Substitutions in a minibinder against Thermoproteaceae thioredoxin

Target, thioredoxin from Thermoproteaceae: MTVNNTSNVNNKEDDELNKLLERRARELARAVGNEPVELDADNFDNFIRSKRVVVVDFWAPWCAPCFLLEPILKALAKEMPCVGFGRLNTQEWPDVAAKYDVMSLPTVIIFRNGEPVDFVIGAVPKKIIADKIRRILSEN

Starting binder: SRYTRAQRRRNRRLLEERFQEEFGLTEDDAEDVAERTLDMLEEGERLAATSVDREVARVSREAAAALRRFFSLEEILARIQ

Co-folded model of the target and the binder:
């Protein structure tokens, strides 16, 4: 059984390279496609100031209506590359949710220049969120 | 599981139709969300039925009940604040 260890090591190194390449490809795709960013306590403040208008979806794994907003925000991000989109898991980051007084899920908060200027409570159709964003974009 | 393959497929189609009609999801996105929702329901029901930990069983029953109400009525969605 002299070759199996060598083959296993080579296969493991190939698997690790493939994982790295897949991670890099996903990172590039997000940059090109403006996909929503997964937020945490460390990147939240910088993210909401990274563009003039930023939209954040506050969610939790136990919240089934929250699943509806994920594809909606993905679609809006593709349509509005000038707007930042992020998602914050309130189960993992309860202090961030508390800072913005998020009391029910899902909640979407729209930021302008790092300040919250509007919000949506509950799962709503894409048009509702899009109309709010467009109104804020049209303001100086 | 309490649900046959045919019954799960029917429930998935019901959810997909509702998600497309009421929320404007594409067919592919509605299918993905419906599958994730049903997976969450079935896992909650499984834990409720099999867990020896009373708190885990209770939370699992409550989660499954909430998901069933979500399938049935739009007002369940409106109560999440």
């Amino acid at each position: 059984m002299t070759v199996n260890n060598t083959s296993n090591v080579n296969n493991k190194e190939d698997d690790e390279l493939n994982k790295l390449l897949e991670r890099r490809a996903r990172e590039l795709a997000r940059a090109v496609g403006n996909e929503p960013v997964e937020l945490d306590a460390d990147n939240f403040d910088n993210f909401i100031r990274s563009k003039r208008v930023v939209v954040v979806d506050f969610w939790a794994p136990w919240c089934a209506p929250c699943f509806l907003l994920e594809p909606i925000l993905k679609a809006l991000a593709k349509e509005m590359p000038c707007v930042g989109f992020g998602r914050l898991n309130t189960q993992e980051w309860p202090d961030v949710a508390a800072k913005y007084d998020v009391m029910s899920l899902p909640t979407v908060i729209i930021f302008r220049n790092g300040e919250p200027v509007d919000f949506v409570i509950g799962a709503v159709p894409k048009k509702i969120i899009a109309d709010k964003i467009r109104r804020i974009l049209s303001e100086n | 599981s309490r649900y046959t393959r045919a019954q799960r497929r029917r429930n998935r189609r019901l959810l997909e139709e509702r998600f497309q009609e009421e929320f404007g999801l594409t067919e592919d996105d509605a299918e993905d969300v419906a599958e994730r929702t049903l997976d969450m329901l079935e896992e909650g029901e499984r834990l409720a039925a099999t867990s020896v930990d009373r708190e885990v069983a209770r939370v699992s029953r409550e989660a499954a009940a909430a998901l069933r109400r979500f399938f049935s009525l739009e007002e369940i969605l409106a109560r999440i604040q």

All structures and effects on binding described here are computed, not measured.

Round 1. The binder's aspartate 29 is changed to asparagine in helix 2. The starting design, which serves as the first baseline, has no reliable placement on the target, so the contacts of Asp29 are unknown. The variant is a poorer predicted binder and is set aside. Its placement is also uncertain, leaving the result without a structural explanation.

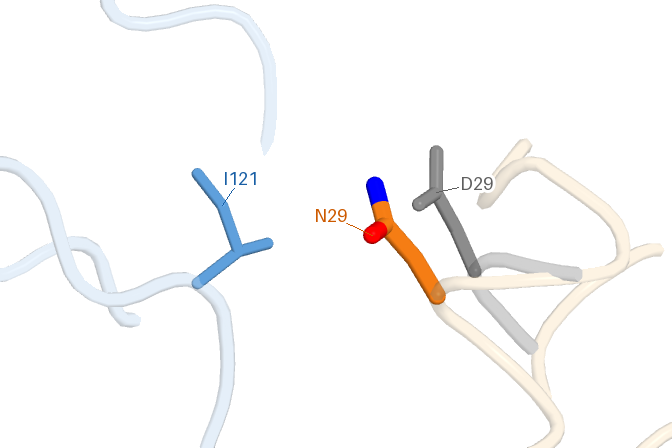
Aspartate 29 to asparagine, with the earlier binder superposed on the new pose, the old side chain in gray, the new one in orange and target Ile121 in blue. Throughout, dashed lines are the polar contacts of just the one model drawn; the text goes by what most predictions agree on, which may be fewer bonds.

Round 2. In helix 1, the binder's phenylalanine 19, whose partners are likewise unknown, is changed to isoleucine. This also gives a poorer predicted binder, and the baseline stands. Neither complex is modelled well enough to show why.

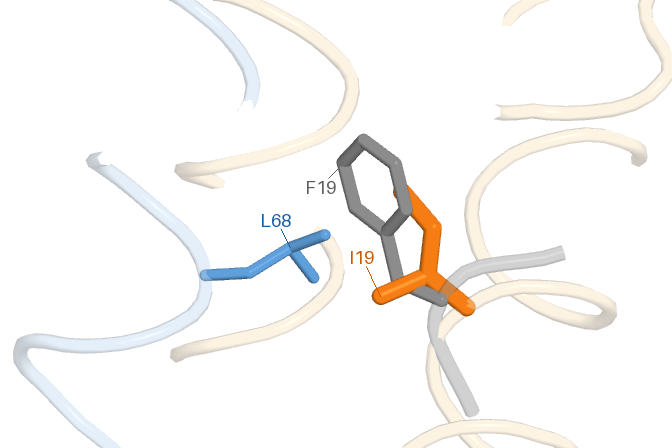
Phenylalanine 19 to isoleucine, with target Leu68.

Round 3. The substitution is alanine 63 to arginine in the binder's helix 3, where no contacts can yet be assigned. The variant is a better predicted binder and becomes the baseline. It adopts a credible pose, with Arg63 lying against target Trp62. The long side chain probably helps by reaching an indole surface that a methyl group cannot cover.

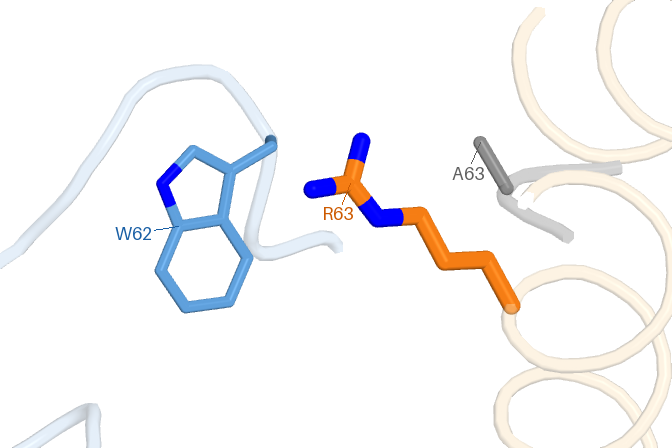
Alanine 63 to arginine, with target Trp62.

Round 4. Leucine 67 of helix 3, which rests on target Ala64, is changed to histidine. A poorer predicted binder results, so Leu67 stays. The pose becomes uncertain again, plausibly because a polar imidazole is a poor partner for the alanine's methyl group.

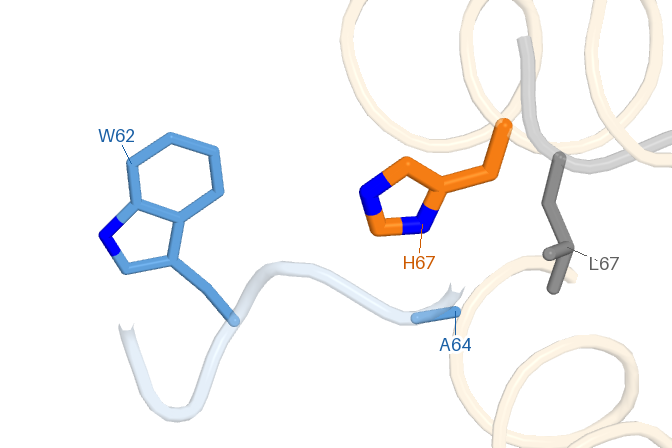
Leucine 67 to histidine, with the variant superposed on the earlier pose beside target Trp62 and Ala64.

Round 5. Leucine 25, a binder loop residue touching target Leu68, Pro71 and Ile72, is changed to methionine. The variant is a far poorer predicted binder and is dropped. It cannot be placed reliably. Since both residues are hydrophobic, the patch may prefer a compact, branched side chain to a longer, flexible one.

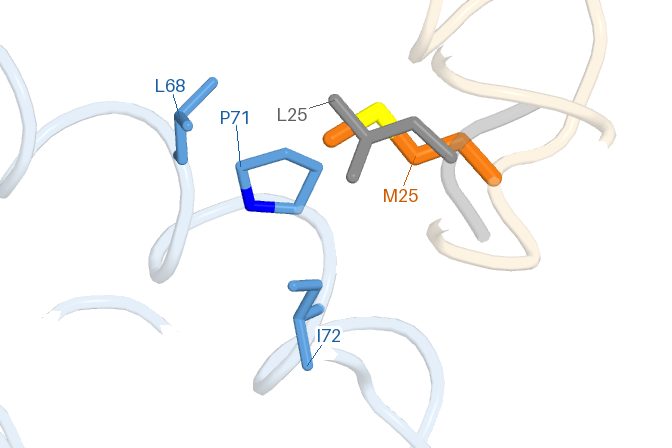
Leucine 25 to methionine, with target Leu68, Pro71 and Ile72.

Round 6. Glycine 44 of the binder's helix 2, which makes no persistent target contact, is changed to histidine. This yields a better predicted binder, and His44 is carried forward. The new side chain only grazes target Trp62, so part of the gain may come from replacing a flexible glycine within a helix.

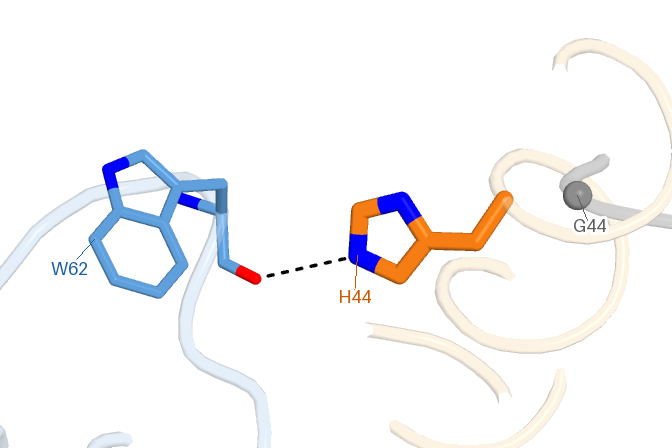
Glycine 44 to histidine, with target Trp62.

Round 7. Two binder substitutions are made together, arginine 63 to tryptophan and phenylalanine 70 to tyrosine. In the baseline, Arg63 contacts target Trp62 and Phe70 contacts target Pro65. The double variant is a poorer predicted binder, and neither change is kept. Both contacts persist, and Tyr70 adds a hydrogen bond to the backbone of target Ala123. The contacts therefore do not explain the loss, which cannot be assigned to either substitution.

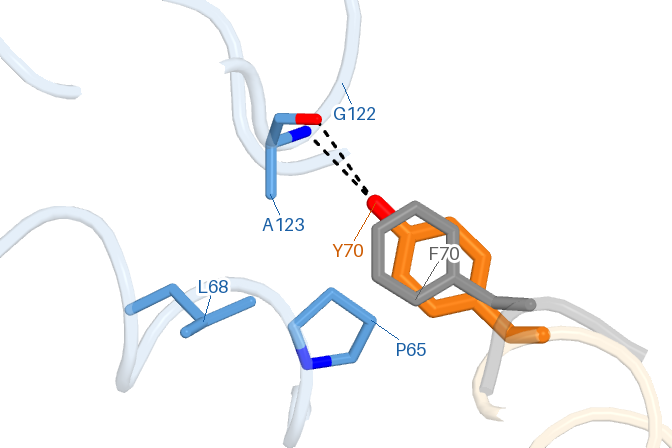
Phenylalanine 70 to tyrosine, with target Pro65, Leu68, Gly122 and Ala123.

Round 8. The binder's arginine 36 is changed to leucine, and its arginine 63 to isoleucine. Arg36, in helix 2, lies against target Phe67 and forms a salt bridge with target Glu70, while Arg63 meets target Trp62. The result is a far poorer predicted binder, and both arginines stay. No dependable pose remains. Shorter, uncharged side chains cannot form a salt bridge and may miss the aromatic rings, but the share of each substitution is unknown.

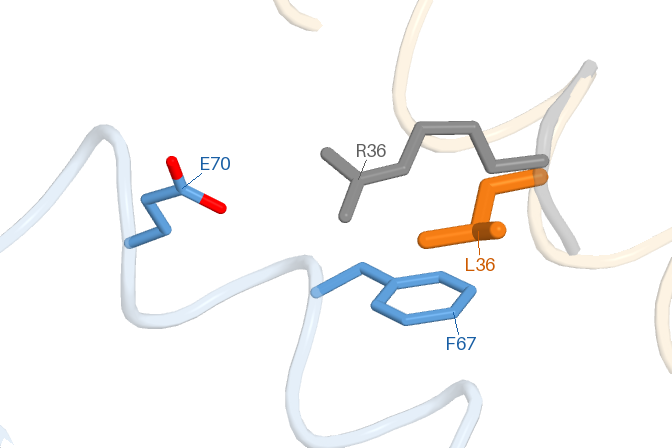
Arginine 36 to leucine, with the variant superposed on the earlier pose beside target Phe67 and Glu70.

Round 9. Phenylalanine 23 of helix 1, which sits against target Leu68, Ala123 and Val124, is changed to tyrosine. The variant is a comparable predicted binder, and the baseline is retained. Tyr23 keeps these partners, and its backbone hydrogen bonds to that of target Lys126. The shared ring appears to do the work, with little added by the hydroxyl.

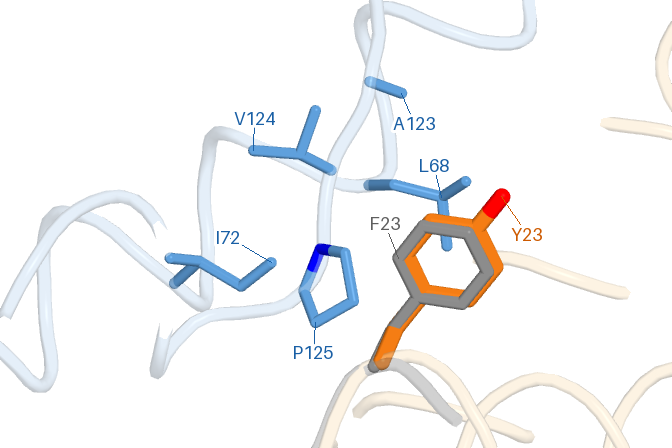
Phenylalanine 23 to tyrosine, with target Leu68, Ile72, Ala123, Val124 and Pro125.

Round 10. The binder's leucine 25, which touches target Pro71 and Ile72 in the current baseline, is changed to isoleucine. As a predicted binder the variant is about equal, so Leu25 remains. Ile25 holds the same contacts, and binder Phe23 now reaches target Ile72. Set beside the methionine result, this suggests that the site suits branched aliphatic side chains.

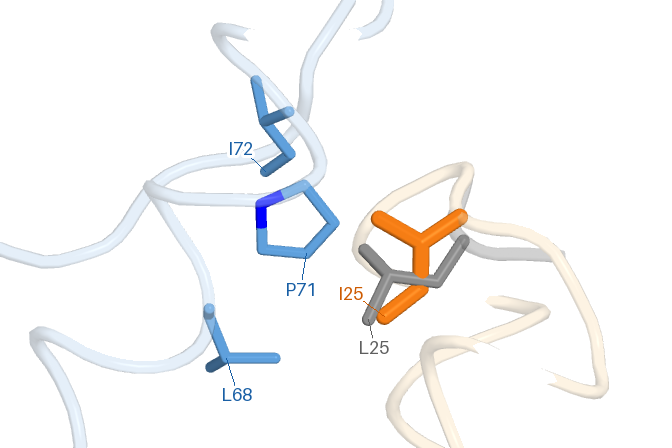
Leucine 25 to isoleucine, with target Leu68, Pro71 and Ile72.

Round 11. The binder's phenylalanine 23, still against target Leu68, Ala123 and Val124, is changed to methionine. This makes a poorer predicted binder, which is not kept. Met23 retains those partners, touches target Pro125 and forms the backbone hydrogen bond with target Lys126. The added contacts do not account for the decline; a flexible chain may fill the site less well than a flat ring.

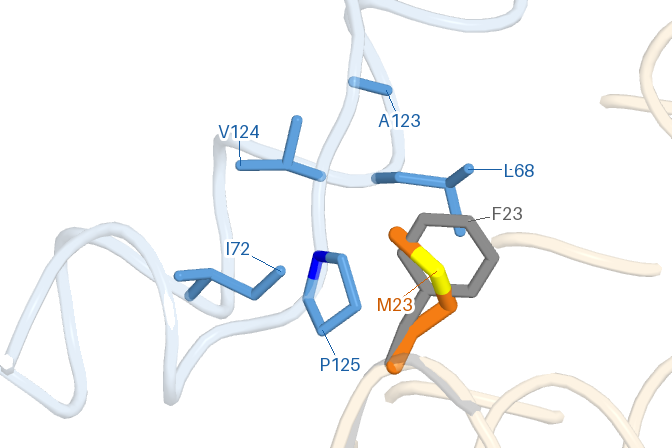
Phenylalanine 23 to methionine, with target Leu68, Ile72, Ala123, Val124 and Pro125.

Round 12. Arginine 36, the binder's partner for target Phe67 and Glu70, is changed to tryptophan. The variant is a far poorer predicted binder, and Arg36 is retained. The pose is no longer well defined. Tryptophan cannot pair with the glutamate's charge, and its bulk may fit badly. Loss of that charge would also be consistent with round 8.

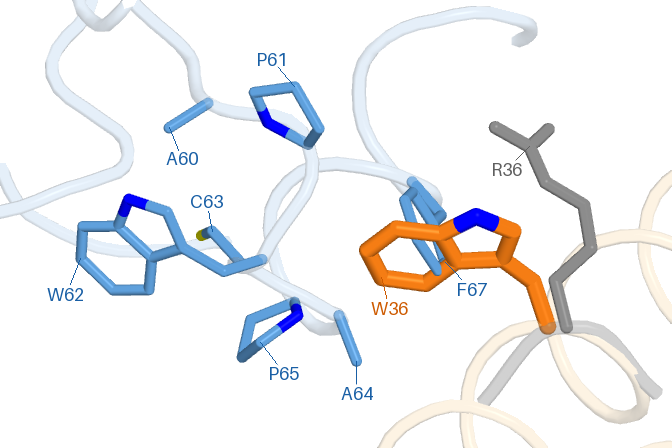
Arginine 36 to tryptophan, with the variant superposed on the earlier pose beside target residues including Trp62, Ala64, Pro65 and Phe67.

Round 13. Phenylalanine 71 of helix 3, in contact with target Ala64, Pro65 and Leu68, is changed to leucine. A far better predicted binder results and becomes the baseline. Leu71 has no lasting target contact, but binder Leu25 regains its contact with target Leu68. One possible reading is that the large ring crowds the interface, and a smaller side chain lets the rest of the binder settle.

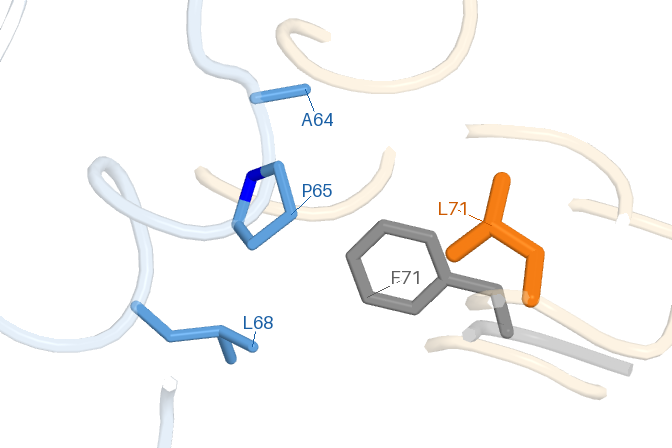
Phenylalanine 71 to leucine, with target Ala64, Pro65 and Leu68.

Round 14. Serine 72, a binder loop residue with no consistent target contact, is changed to arginine. The variant is about as good a predicted binder as the baseline and is not adopted. Arg72 also finds no regular partner on the target, which probably explains the neutral result.

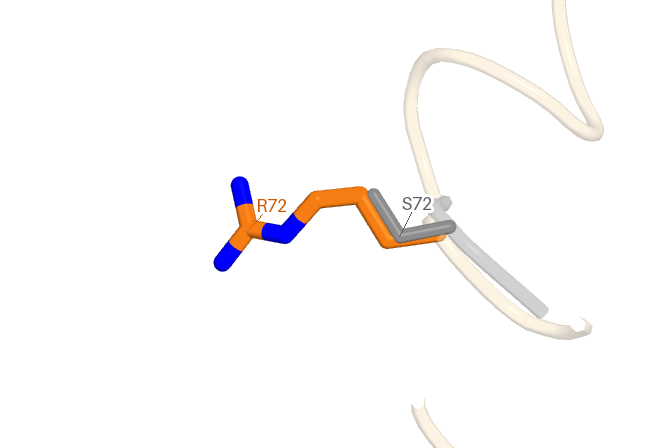
Serine 72 to arginine, with no target residue near enough to draw.

Round 15. In the binder's helix 1, asparagine 11 is changed to isoleucine and arginine 12 to lysine. Neither original residue consistently touches the target. Together they give a better predicted binder, and both are carried forward. The new residues also lack stable target contacts, so the interface offers no direct explanation. An effect on the binder's own helix is possible, but neither substitution can be credited alone.

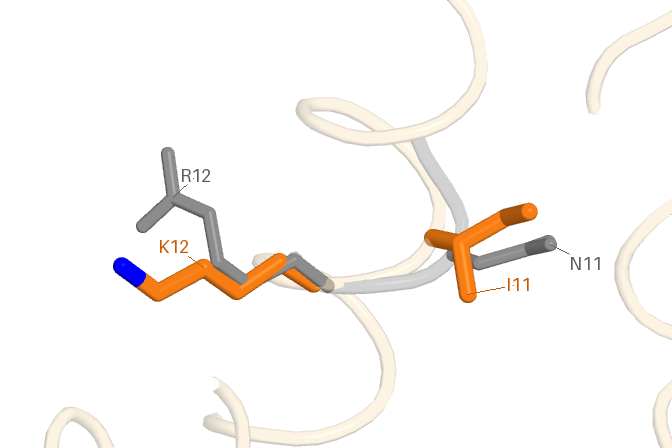
Asparagine 11 to isoleucine and arginine 12 to lysine, with no target residue near enough to draw.

Round 16. The binder's phenylalanine 23 is changed to asparagine. In this baseline it contacts target Leu68, Ala123 and Val124 and makes the backbone hydrogen bond with target Lys126. The variant is a far poorer predicted binder and is discarded. Asn23 keeps Leu68 and hydrogen bonds to the Ala123 backbone but loses the other contacts, while binder His44 loses a hydrogen bond to the backbone of target Trp62. A small amide apparently cannot replace a ring on this nonpolar surface.

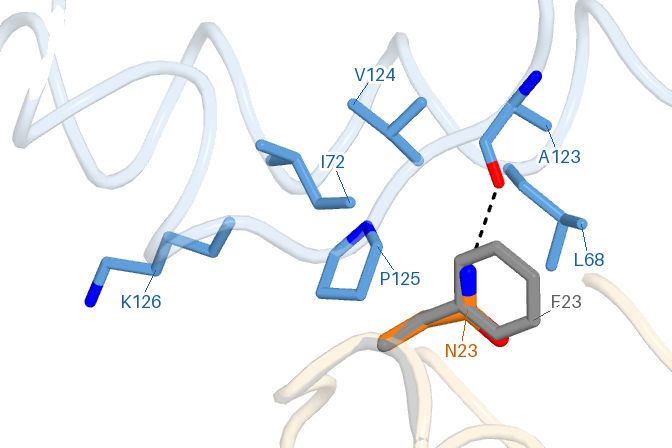
Phenylalanine 23 to asparagine, with target Leu68, Ile72, Ala123, Val124, Pro125 and Lys126.

Round 17. The binder's phenylalanine 19, now resting on target Leu68, is changed to tyrosine. The outcome is a similar predicted binder, and Phe19 stays. Tyr19 keeps the contact, although binder Thr37 loses touch with target Ala64. Given the less certain isoleucine result in round 2, an aromatic ring may be what matters here.

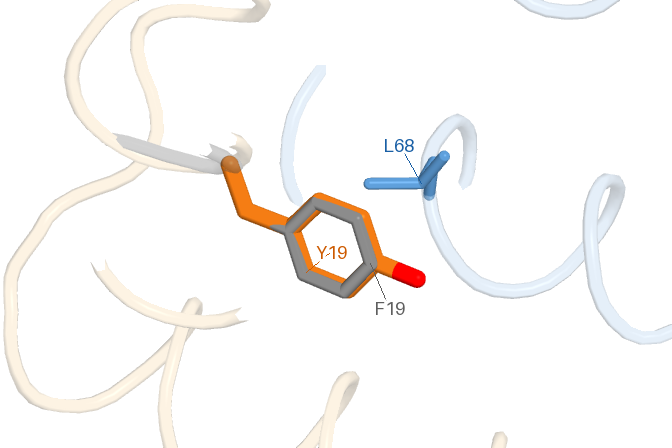
Phenylalanine 19 to tyrosine, with target Leu68.

The best design is that of round 15, a far better predicted binder than the start, with a confidently modelled interface. It differs from the start by Ile11, Lys12, His44, Arg63 and Leu71.

Final binder: SRYTRAQRRRIKRLLEERFQEEFGLTEDDAEDVAERTLDMLEEHERLAATSVDREVARVSRERAAALRRFLSLEEILARIQ

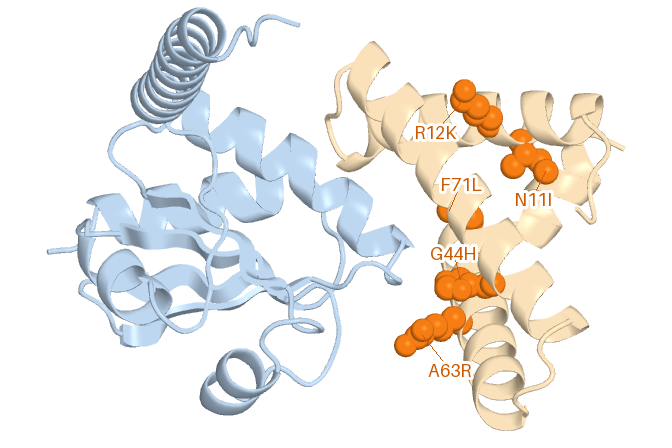
The final complex, with the target in pale blue, the binder in pale orange and the side chains that differ from the start as orange spheres.

The predictions favor a binder that covers the target's nonpolar helical surface and the adjacent loop at Ala123 and Val124. Binder position 23 does best with an aromatic ring, as position 19 tentatively does, and position 25 with leucine or isoleucine. Binder Leu67 and Phe70 supply hydrophobic contact around target Pro65. Binder Asp29, Val33, Thr37 and Met40 extend the contact along helix 2, although the last three are untested.

Around this core, the predictions favor arginine at binder position 36, against target Phe67 and Glu70, and histidine at 44 and arginine at 63, against target Trp62. Leucine is much preferred to phenylalanine at binder position 71, despite touching the target less. Binder residues to avoid are methionine at 23 or 25, asparagine at 23, histidine at 67, tryptophan at 36 and, less certainly, isoleucine at 19 and asparagine at 29. An added contact or hydrogen bond does not by itself make a better predicted binder.